# An antibody Fv against an Anaerotignum acyl carrier protein

The binder covered a largely helical face of an acyl carrier protein from Anaerotignum, where exposed phenylalanine, isoleucine, leucine and valine side chains lay among acidic residues. All structures and outcomes described here came from modelling, and none was checked in the laboratory.

Target sequence: MLTELIEMIKDTFAPEVEVTGDTAIKTDLNLDSFEIINLIGMLEDKYNIDINALDIVSLITVHDICNYIENKKLS

Starting design: VH: EVQLVESGGGLVQPGRSLTLSCGASGFTFNKYLMHWVRQAPGKGLEWVSGISSSGRIMGYADSVKGRFIISRDNAKNSLYLHMRSLTAEDTALYYCAKMVVLPLAWDDDEDYWGQGTLVTVSS VL: QSVLTQPPSVSAAPGQKVAISCSGSTSNIGRNAVSWYQQFPGTAPKLLLYDNNKRASGIPDRFSGSKSGTSATLGITGLQTGDEAVYFCSTFDFGIKQLLFGGGTKLTVL

Here is the predicted structure of the unmutated complex.
């Protein structure tokens, strides 16, 4: 999952920084609200889950997103 | 002091094209998602289009998809709306806006709106 | 017809309180934060509330917001004649991937 998520971020946003599990979504990638909303939609489509935008706003790193998705899939 | 100044509105015939511009100053323009919102005379607000801070992701209302193109030039602090195939239903005051879309956790707690530029589509 | 439904008008006397509703769906209000706007005739909309209940800068605490399920509410207490305006709710809809405005509610202070 982590490797897939990193590739999706790199393909979609073409960031100028290295993307790893420790990459901070807000401060390292500088994604705006529209980009975060788009990311949420891509994650929902890929993993067949429903994501609350307010949950994602509280997450800090790419690794945190992976943990959130795994927990959503278990419920 | 923050300013958003729209221009390019006017009277146009149906089927013609028009490009609106918005000049931004007083804030870090390239940090923020930008929007066009329109208001027909005596009517409510209608979101038209939005464009991400980098310009890579764009959204459109169904009423304008395929006819309107949003773009930005971050070096010039400028937002654009290219409108094609105009109809009378596109007659409105067009606002350039920076709007809060997600919660404050993203350090986005202020809106900025211009005064609008009037587009009238009439024979 | 607006996807976000607001009453077309509400009224109350000075000093009283009023609530303005905004009804949506699971794909918009149910999943995302709601903003509220005030618009006086001939002026641009002004942000009142964002993130459901947070007041924009300079907005007095007699303006409040709440959200439950797929509905949001703007509350105004201590009504003043200067509060006569049109009020719009707004949120993002994840189903159609668009930003939405409600149809607007005209507040009259009698």
């Amino acid at each position: 999952m982590l490797t897939e998520l990193i590739e999706m971020i790199k393909d979609t946003f073409a960031p100028e920084v290295e993307v790893t599990g420790d990459t901070a979504i807000k401060t390292d990638l500088n994604l705006d609200s529209f980009e975060i909303i788009n990311l949420i939609g891509m994650l929902e489509d890929k993993y067949n889950i429903d994501i609350n935008a307010l949950d994602i706003v509280s997450l800090i790193t790419v690794h945190d997103i992976c943990n959130y998705i795994e927990n959503k899939k278990l419920s | 002091e923050v300013q958003l100044v729209e221009s390019g509105g006017g009277l146009v015939q149906p089927g013609r094209s028009l490009t609106l511009s918005c000049g931004a100053s007083g804030f870090t323009f390239n940090k923020y998602l930008m929007h066009w919102v329109r208001q027909a005379p005596g009517k409510g607000l209608e979101w038209v289009s939005g464009i991400s801070s980098s310009g890579r992701i764009m959204g459109y209302a169904d009423s304008v998809k395929g006819r309107f193109i949003i773009s930005r030039d971050n070096a010039k602090n400028s937002l654009y709306l290219h409108m094609r195939s105009l109809t009378a239903e596109d007659t409105a005051l067009y606002y350039c806006a920076k709007m809060v879309v997600l919660p404050l956790a993203w350090d986005d707690d202020e809106d900025y709106w211009g005064q609008g530029t009037l587009v009238t589509v009439s024979s | 017809q607006s996807v976000l439904t607001q009453p077309p008008s509400v009224s109350a006397a000075p000093g009283q309180k009023v609530a303005i509703s905004c009804s949506g769906s699971t794909s918009n209000i149910g999943r995302n934060a709601v903003s509220w706007y005030q618009q006086f005739p001939g002026t641009a909309p002004k942000l009142l509330l964002y993130d459901n209940n947070k007041r924009a800068s300079g907005i007095p605490d007699r303006f409040s917001g709440s959200k439950s399920g797929t509905s949001a509410t703007l509350g105004i207490t201590g009504l003043q004649t200067g509060d006569e305006a049109v009020y719009f709710c707004s949120t993002f809809d994840f189903g159609i991937k668009q930003l939405l405005f409600g149809g607007g509610t005209k507040l009259t202070v009698l």

Numbering runs sequentially along each chain and follows no antibody scheme. Binder residues are marked heavy or light, and all others belong to the target. Each design was made from, and compared with, the best one up to that point, called the working design.

## Heavy CDR-H2 and CDR-H3

The first design carried heavy S52H, replacing a CDR-H2 serine that rested against Glu35. Predicted affinity was far lower. The histidine variant could not be placed reliably on the target, so no contacts explained the loss, though the ring may have been too large for the site.

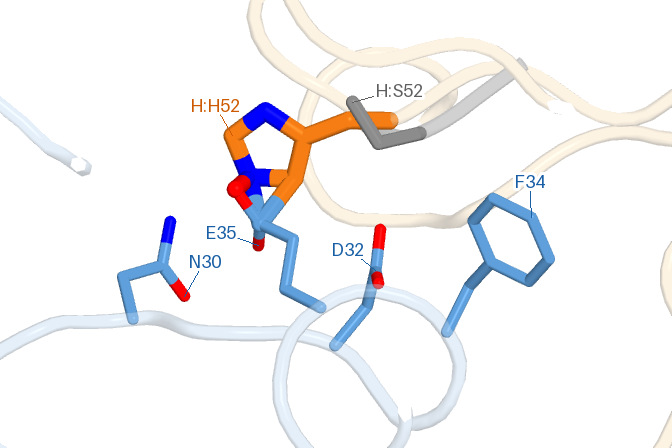
Heavy S52H is shown near Asp32, Phe34 and Glu35, with the old side chain gray, the new one orange and target residues blue. Here and below, any dashes link polar atoms that lie close in one sampled model; the text follows the consensus of the predictions, so the two can differ.

Heavy I57V and heavy W106G came together. The CDR-H2 isoleucine had touched Phe34, Glu35 and Asn38, and the CDR-H3 tryptophan had lain against the target's Val57. Computed binding stayed about level, and the starting design was retained. The new valine kept only Phe34, and the glycine made no lasting contact. Either the lost packing mattered little or the two mutations offset each other.

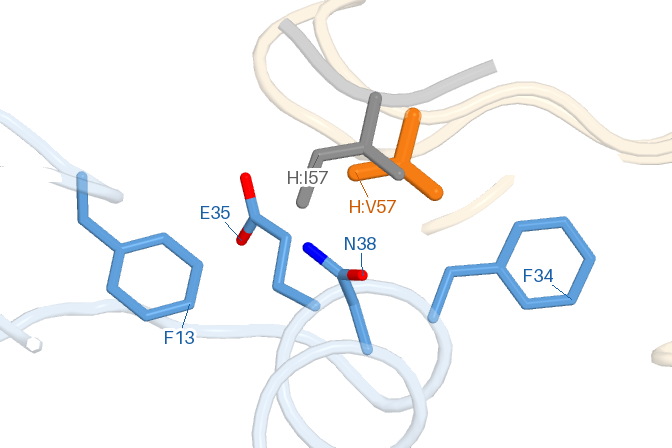
Heavy I57V is shown with Phe13, Phe34, Glu35 and Asn38.

Heavy S52R put arginine in place of the serine beside Glu35. The calculation strongly disfavored it, and no dependable binding arrangement emerged. Arginine can pair with glutamate, but any such attraction apparently failed to make up for the cost of fitting a long side chain here.

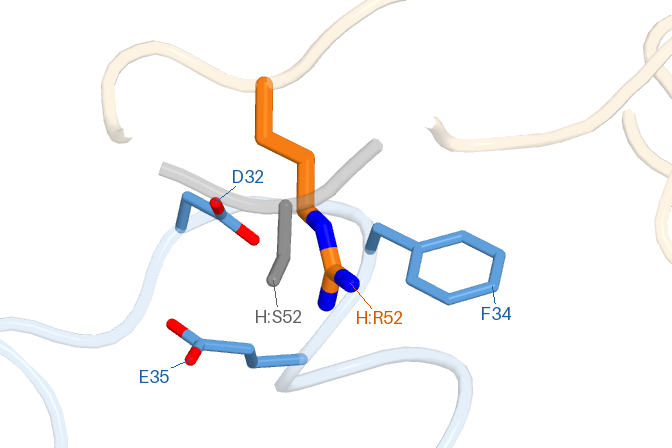
Heavy S52R is shown with Asp32, Phe34 and Glu35.

With heavy S52K, the same neighbor of Glu35 became lysine. This design was predicted to bind far more weakly, and its placement was also uncertain. The shared result for histidine, arginine and lysine suggested a shortage of room at this position.

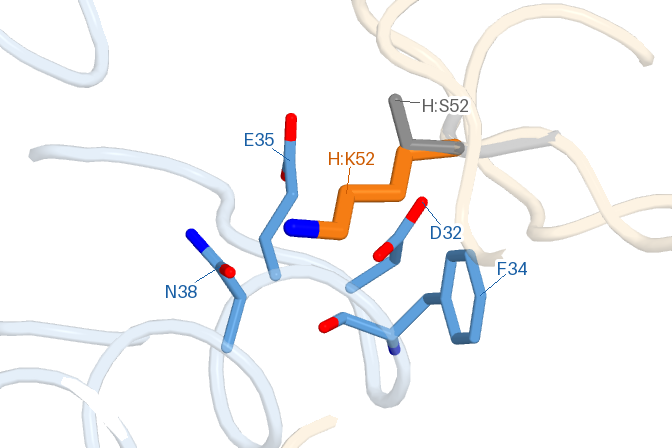
Heavy S52K, laid onto the earlier design's pose, is shown with Asp32, Phe34, Glu35 and Asn38.

Heavy I57V was next paired with heavy W106S, again replacing the isoleucine on Phe34, Glu35 and Asn38 and the tryptophan on the target's Val57. Computed binding went up, and this became the working design. Heavy Val57 touched Phe34 and Asn38, while heavy Ser106 sat against Asn30 and hydrogen-bonded to the Leu31 backbone through both its own backbone and its side chain. Elsewhere, framework heavy Trp47 reached Phe34. Since the glycine version had also carried heavy I57V, the serine probably made the difference, by anchoring CDR-H3 to a target loop. The valine's own contribution remained unknown.

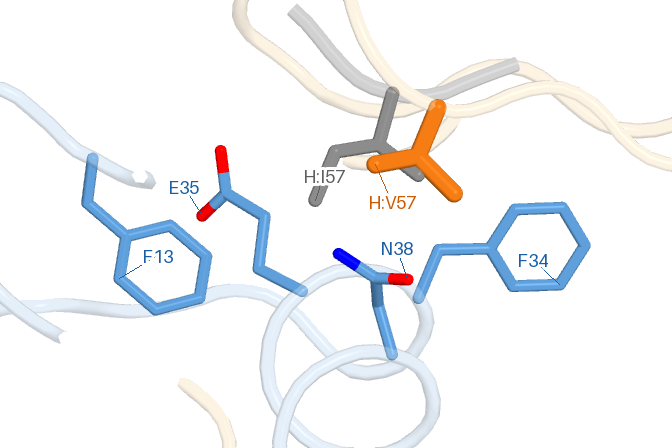
Heavy I57V is shown among Phe13, Phe34, Glu35 and Asn38.

## CDR-H3 and CDR-L1 around the target's Ser33 and Ala53

Heavy D107Y was combined with light N32V. The aspartate had hydrogen-bonded to the side chain and backbone of Ser33, and the CDR-L1 asparagine had grazed Ala53 and Leu54. The pair was disfavored by the calculation and set aside. Neither new residue held a contact, and heavy Trp47 lost Phe34. Aspartate suits the exposed backbone amides near the start of a helix, so its removal was a plausible cause, but the light-chain mutation could also have contributed.

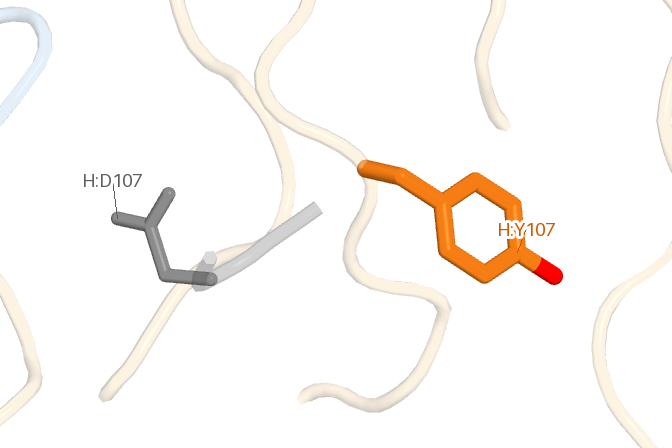
Heavy D107Y is shown with the old binder laid onto the new pose and no target residue near enough to draw.

Heavy L102F altered a CDR-H3 leucine that nestled against Ser33, Ile36 and Ile37 and hydrogen-bonded to Ser33 through its backbone. Predicted affinity was lower. The phenylalanine still touched Ser33 and Ile37, but Ile36 and the hydrogen bond were lost, and the binder shifted on the target. A flat ring probably fitted this aliphatic patch less well than leucine did.

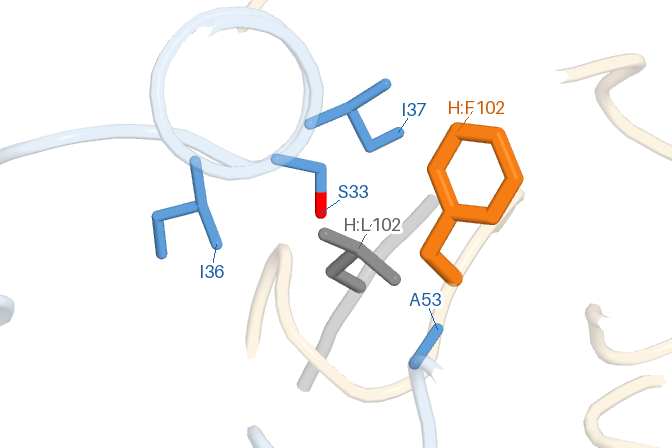
Heavy L102F is shown with Ser33, Ile36, Ile37 and Ala53.

Light N32S, on its own, shortened the asparagine that skimmed Ala53 and Leu54. Computed binding went down. The serine had no persistent partner, and heavy Leu102 lost Ile36, among other changes. The asparagine's faint contacts hardly explained the result; it may have helped to position neighboring loops.

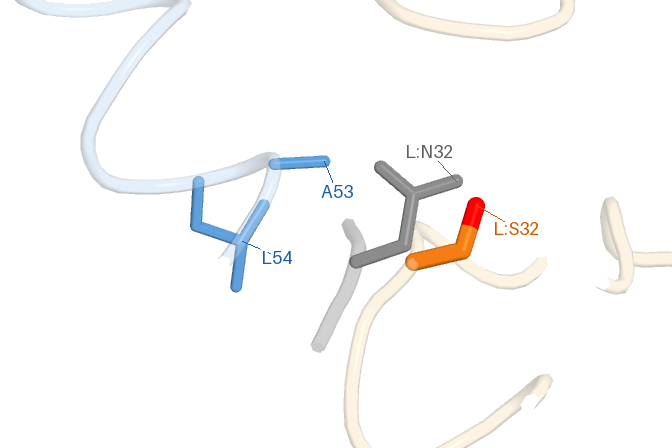
Light N32S is shown with Ala53 and Leu54.

## Position 33 in CDR-H1 and CDR-L1

Heavy L33A trimmed a CDR-H1 leucine that lay across Asp32, Ser33 and Phe34. The design was predicted to bind more tightly, and the mutation was carried forward. Alanine touched only Phe34, but heavy Ser52 gained a hydrogen bond to Glu35, heavy Ser53 settled against Asp32, and heavy Val57 reached Phe13. Some CDR-H3 contacts with Ser33 were lost. The smaller side chain seemingly let CDR-H2 seat more closely, which outweighed those losses.

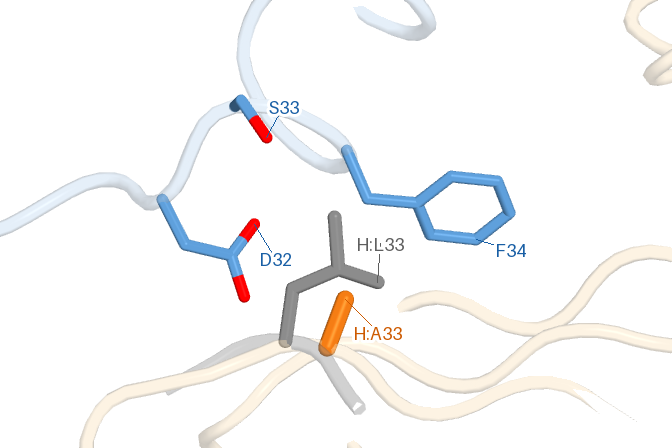
Heavy L33A is shown with Asp32, Ser33 and Phe34.

Light A33F enlarged a CDR-L1 alanine that had no regular contact with the target. Predicted affinity was higher, and this mutation joined the working design. The ring lay on Ala53 and Leu54, while heavy Val101 and heavy Leu102 gained packing against Ser33. The likely benefit was the covering of a hydrophobic patch beyond alanine's reach.

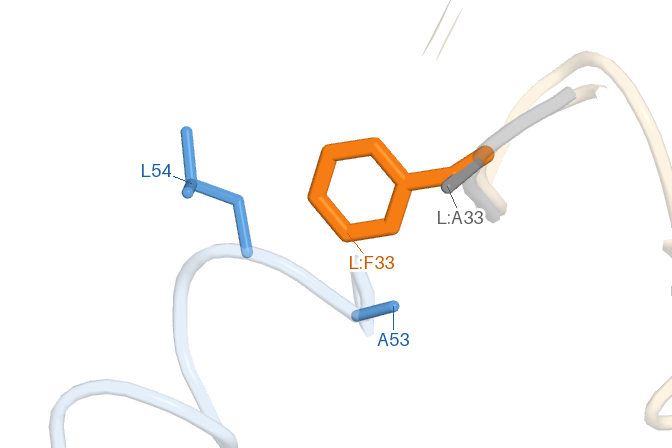
Light A33F is shown with Ala53 and Leu54.

## The rim and CDR-L3

Heavy M58T and light G30E changed a CDR-H2 methionine without a stable target contact and a CDR-L1 glycine that brushed the target's Asn52. Predicted affinity was essentially unchanged, and neither was kept. The threonine only grazed Phe34, and the glutamate stayed as loosely associated with that asparagine as glycine had been. Both positions appeared too peripheral for these changes to matter.

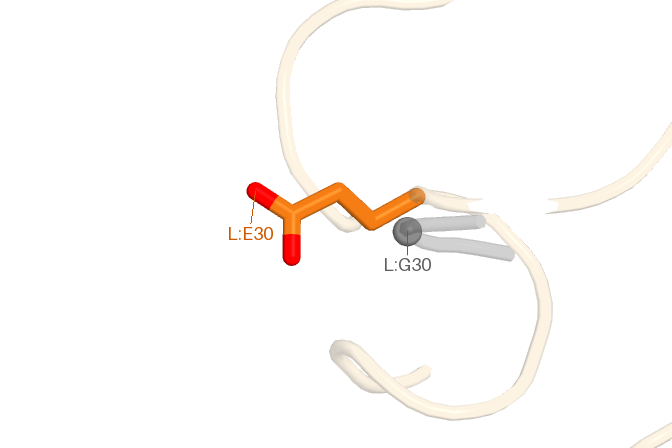
Light G30E is shown, with no target residue close enough to draw.

Heavy A105P came with light F94L. The CDR-H3 alanine had just reached Lys26, whereas the CDR-L3 phenylalanine covered Ile37, Ile40, Gly41, Glu44 and Ala53. The calculation had no real preference, so the working design stood. Proline remained marginal at Lys26, and leucine kept Ile37, Ile40 and Glu44. Leucine may have preserved the essential hydrophobic cover, or new contacts, such as light Phe33 on the target's Val57, may have compensated.

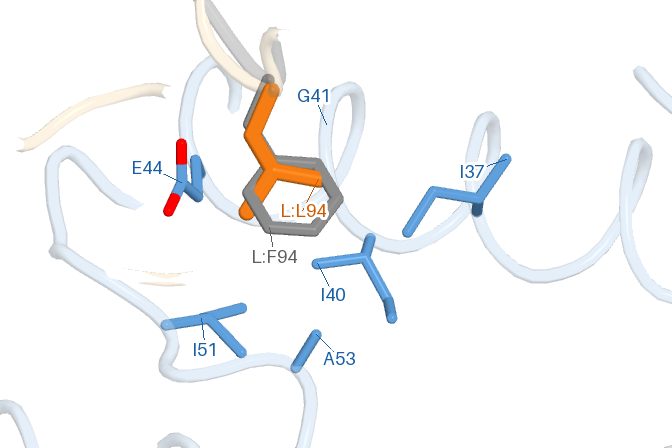
Light F94L is shown with Ile37, Ile40, Gly41, Glu44, Ile51 and Ala53.

## The loops along the target's Asp32 to Asn38

Heavy Y32R and heavy S52N replaced a CDR-H1 tyrosine in glancing contact with Asp32 and the serine hydrogen-bonded to Glu35. Computed binding fell sharply. The arginine scarcely reached Asp32, and the asparagine kept both packing and a hydrogen bond with Glu35. However, heavy Ser53 lost its packing on Asp32, and heavy Arg56 lost Phe13 and its bond to the Leu29 backbone. The larger residue at heavy position 52 may have displaced CDR-H2, although the two mutations could not be separated.

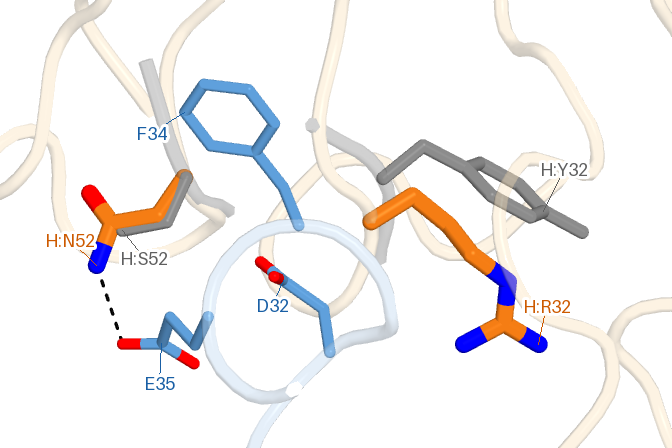
Heavy S52N and heavy Y32R are shown with Asp32, Phe34 and Glu35.

Within CDR-H3, heavy P103I and heavy D108S exchanged a proline that by then had no consistent contact and an aspartate at the fringe of Ser33. The design was predicted to bind about as tightly as before and was not adopted. Neither new residue engaged the target. Heavy Asp107 gained a hydrogen bond to Ser33 and heavy Leu104 reached Lys26, perhaps balancing the Ser33 packing lost by heavy Val101 and heavy Leu102.

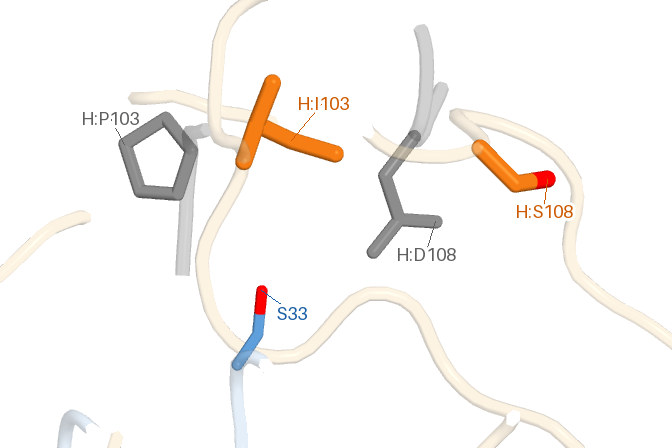
Heavy P103I and heavy D108S are shown with Ser33.

Heavy L102I was joined with light N32S. The leucine had contacted the target's Ser33, Ile36, Ile37 and Val57, and the asparagine had lightly met Ala53. Predicted affinity was much lower. Isoleucine lost Ser33 and Ile36, the serine still only skimmed Ala53, and heavy Arg56 lost its bonds to the Leu29 and Asn30 backbones. Branching nearer the backbone may have spoiled the fit against Ile36, but light N32S had already been disfavored alone in an earlier design, so both could have contributed.

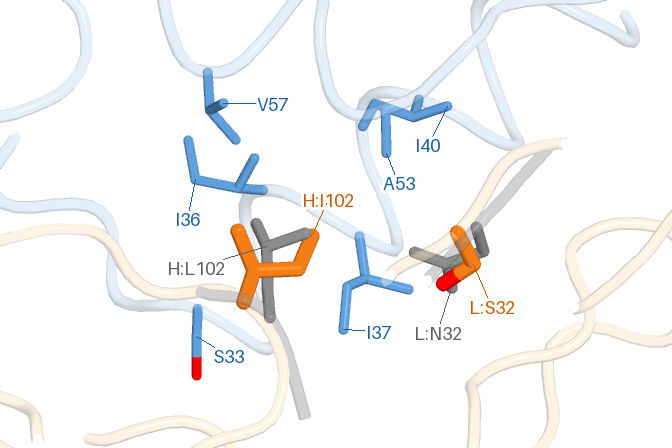
Heavy L102I and light N32S are shown with the target's Ser33, Ile36, Ile37, Ile40, Ala53 and Val57.

Heavy A105P was then made alone, at the alanine bordering Lys26. Computed binding hardly moved, and the alanine stayed. Proline made no sustained contact, suggesting that the loop tolerated a stiffer backbone here without profiting from it.

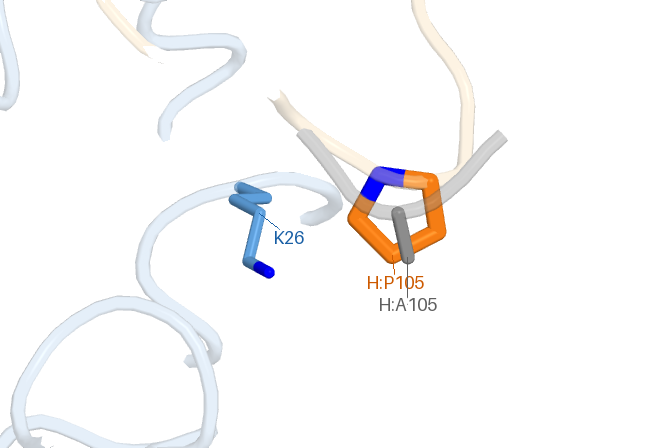
Heavy A105P is shown with Lys26.

Heavy S52N and light F92L changed the serine bonded to Glu35 and a CDR-L3 phenylalanine resting on Ile37 and Asn38. The calculation heavily disfavored the pair. The asparagine touched Phe34 and Glu35 without the hydrogen bond, and the leucine kept only Ile37. Heavy Ala33 lost Phe34, and heavy Arg56 again lost Phe13 and Leu29. That repetition pointed to crowding at heavy position 52, though a cost from the smaller light-chain residue could not be excluded.

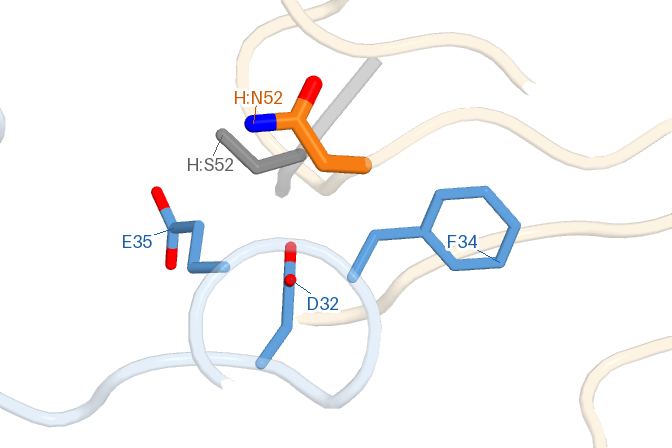
Heavy S52N is shown with Asp32, Phe34 and Glu35.

## The whole interface

The best design overall carried heavy L33A, heavy I57V, heavy W106S and light A33F. It was predicted to bind far more tightly than the starting design, and its interface was modelled with moderate confidence.

Final design: VH: EVQLVESGGGLVQPGRSLTLSCGASGFTFNKYAMHWVRQAPGKGLEWVSGISSSGRVMGYADSVKGRFIISRDNAKNSLYLHMRSLTAEDTALYYCAKMVVLPLASDDDEDYWGQGTLVTVSS VL: QSVLTQPPSVSAAPGQKVAISCSGSTSNIGRNFVSWYQQFPGTAPKLLLYDNNKRASGIPDRFSGSKSGTSATLGITGLQTGDEAVYFCSTFDFGIKQLLFGGGTKLTVL

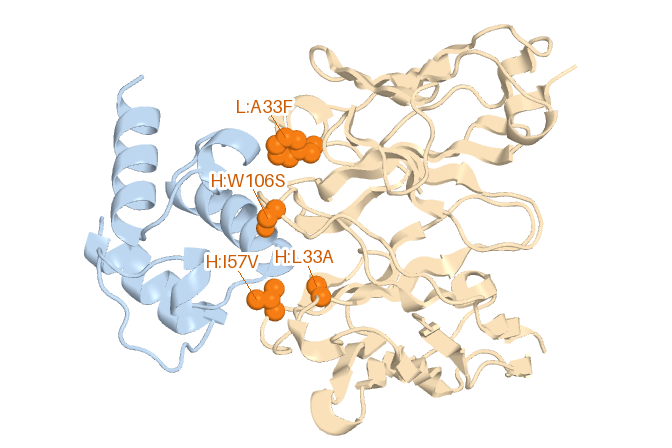
The whole final complex is shown with the target pale blue, the binder pale orange and side chains that differ from the start as orange spheres.

The predictions favored well-fitted hydrophobic cover along the target's helices. Phe34 was surrounded by heavy Ala33, heavy His35, heavy Trp47 and heavy Val57. Heavy Leu102 covered Ile36 and Ile37, with light Phe92 and light Phe94 also on Ile37, although leucine was tolerated at light position 94 in one paired design. An aromatic ring at light position 33 extended the cover to Ala53 and Leu54.

Around Asp32 and Glu35, the predictions favored small residues: alanine at heavy position 33, hydrogen-bonding serine at heavy position 52, and serine at heavy position 106, although the last was not among the final model's main contacts. Heavy Ser53 bonded to Asp32, and salt bridges joined heavy Arg56 to Glu35, light Arg31 to Glu44 and Asp50, and light Lys97 to Asp45, but these binder residues were never varied.

The clearest thing to avoid was a larger side chain at heavy position 52, even a positive one. Designs that replaced heavy Leu102 or light Asn32 were also consistently disfavored, while the case for keeping heavy Tyr32, heavy Asp107 and light Phe92 rested only on paired mutations.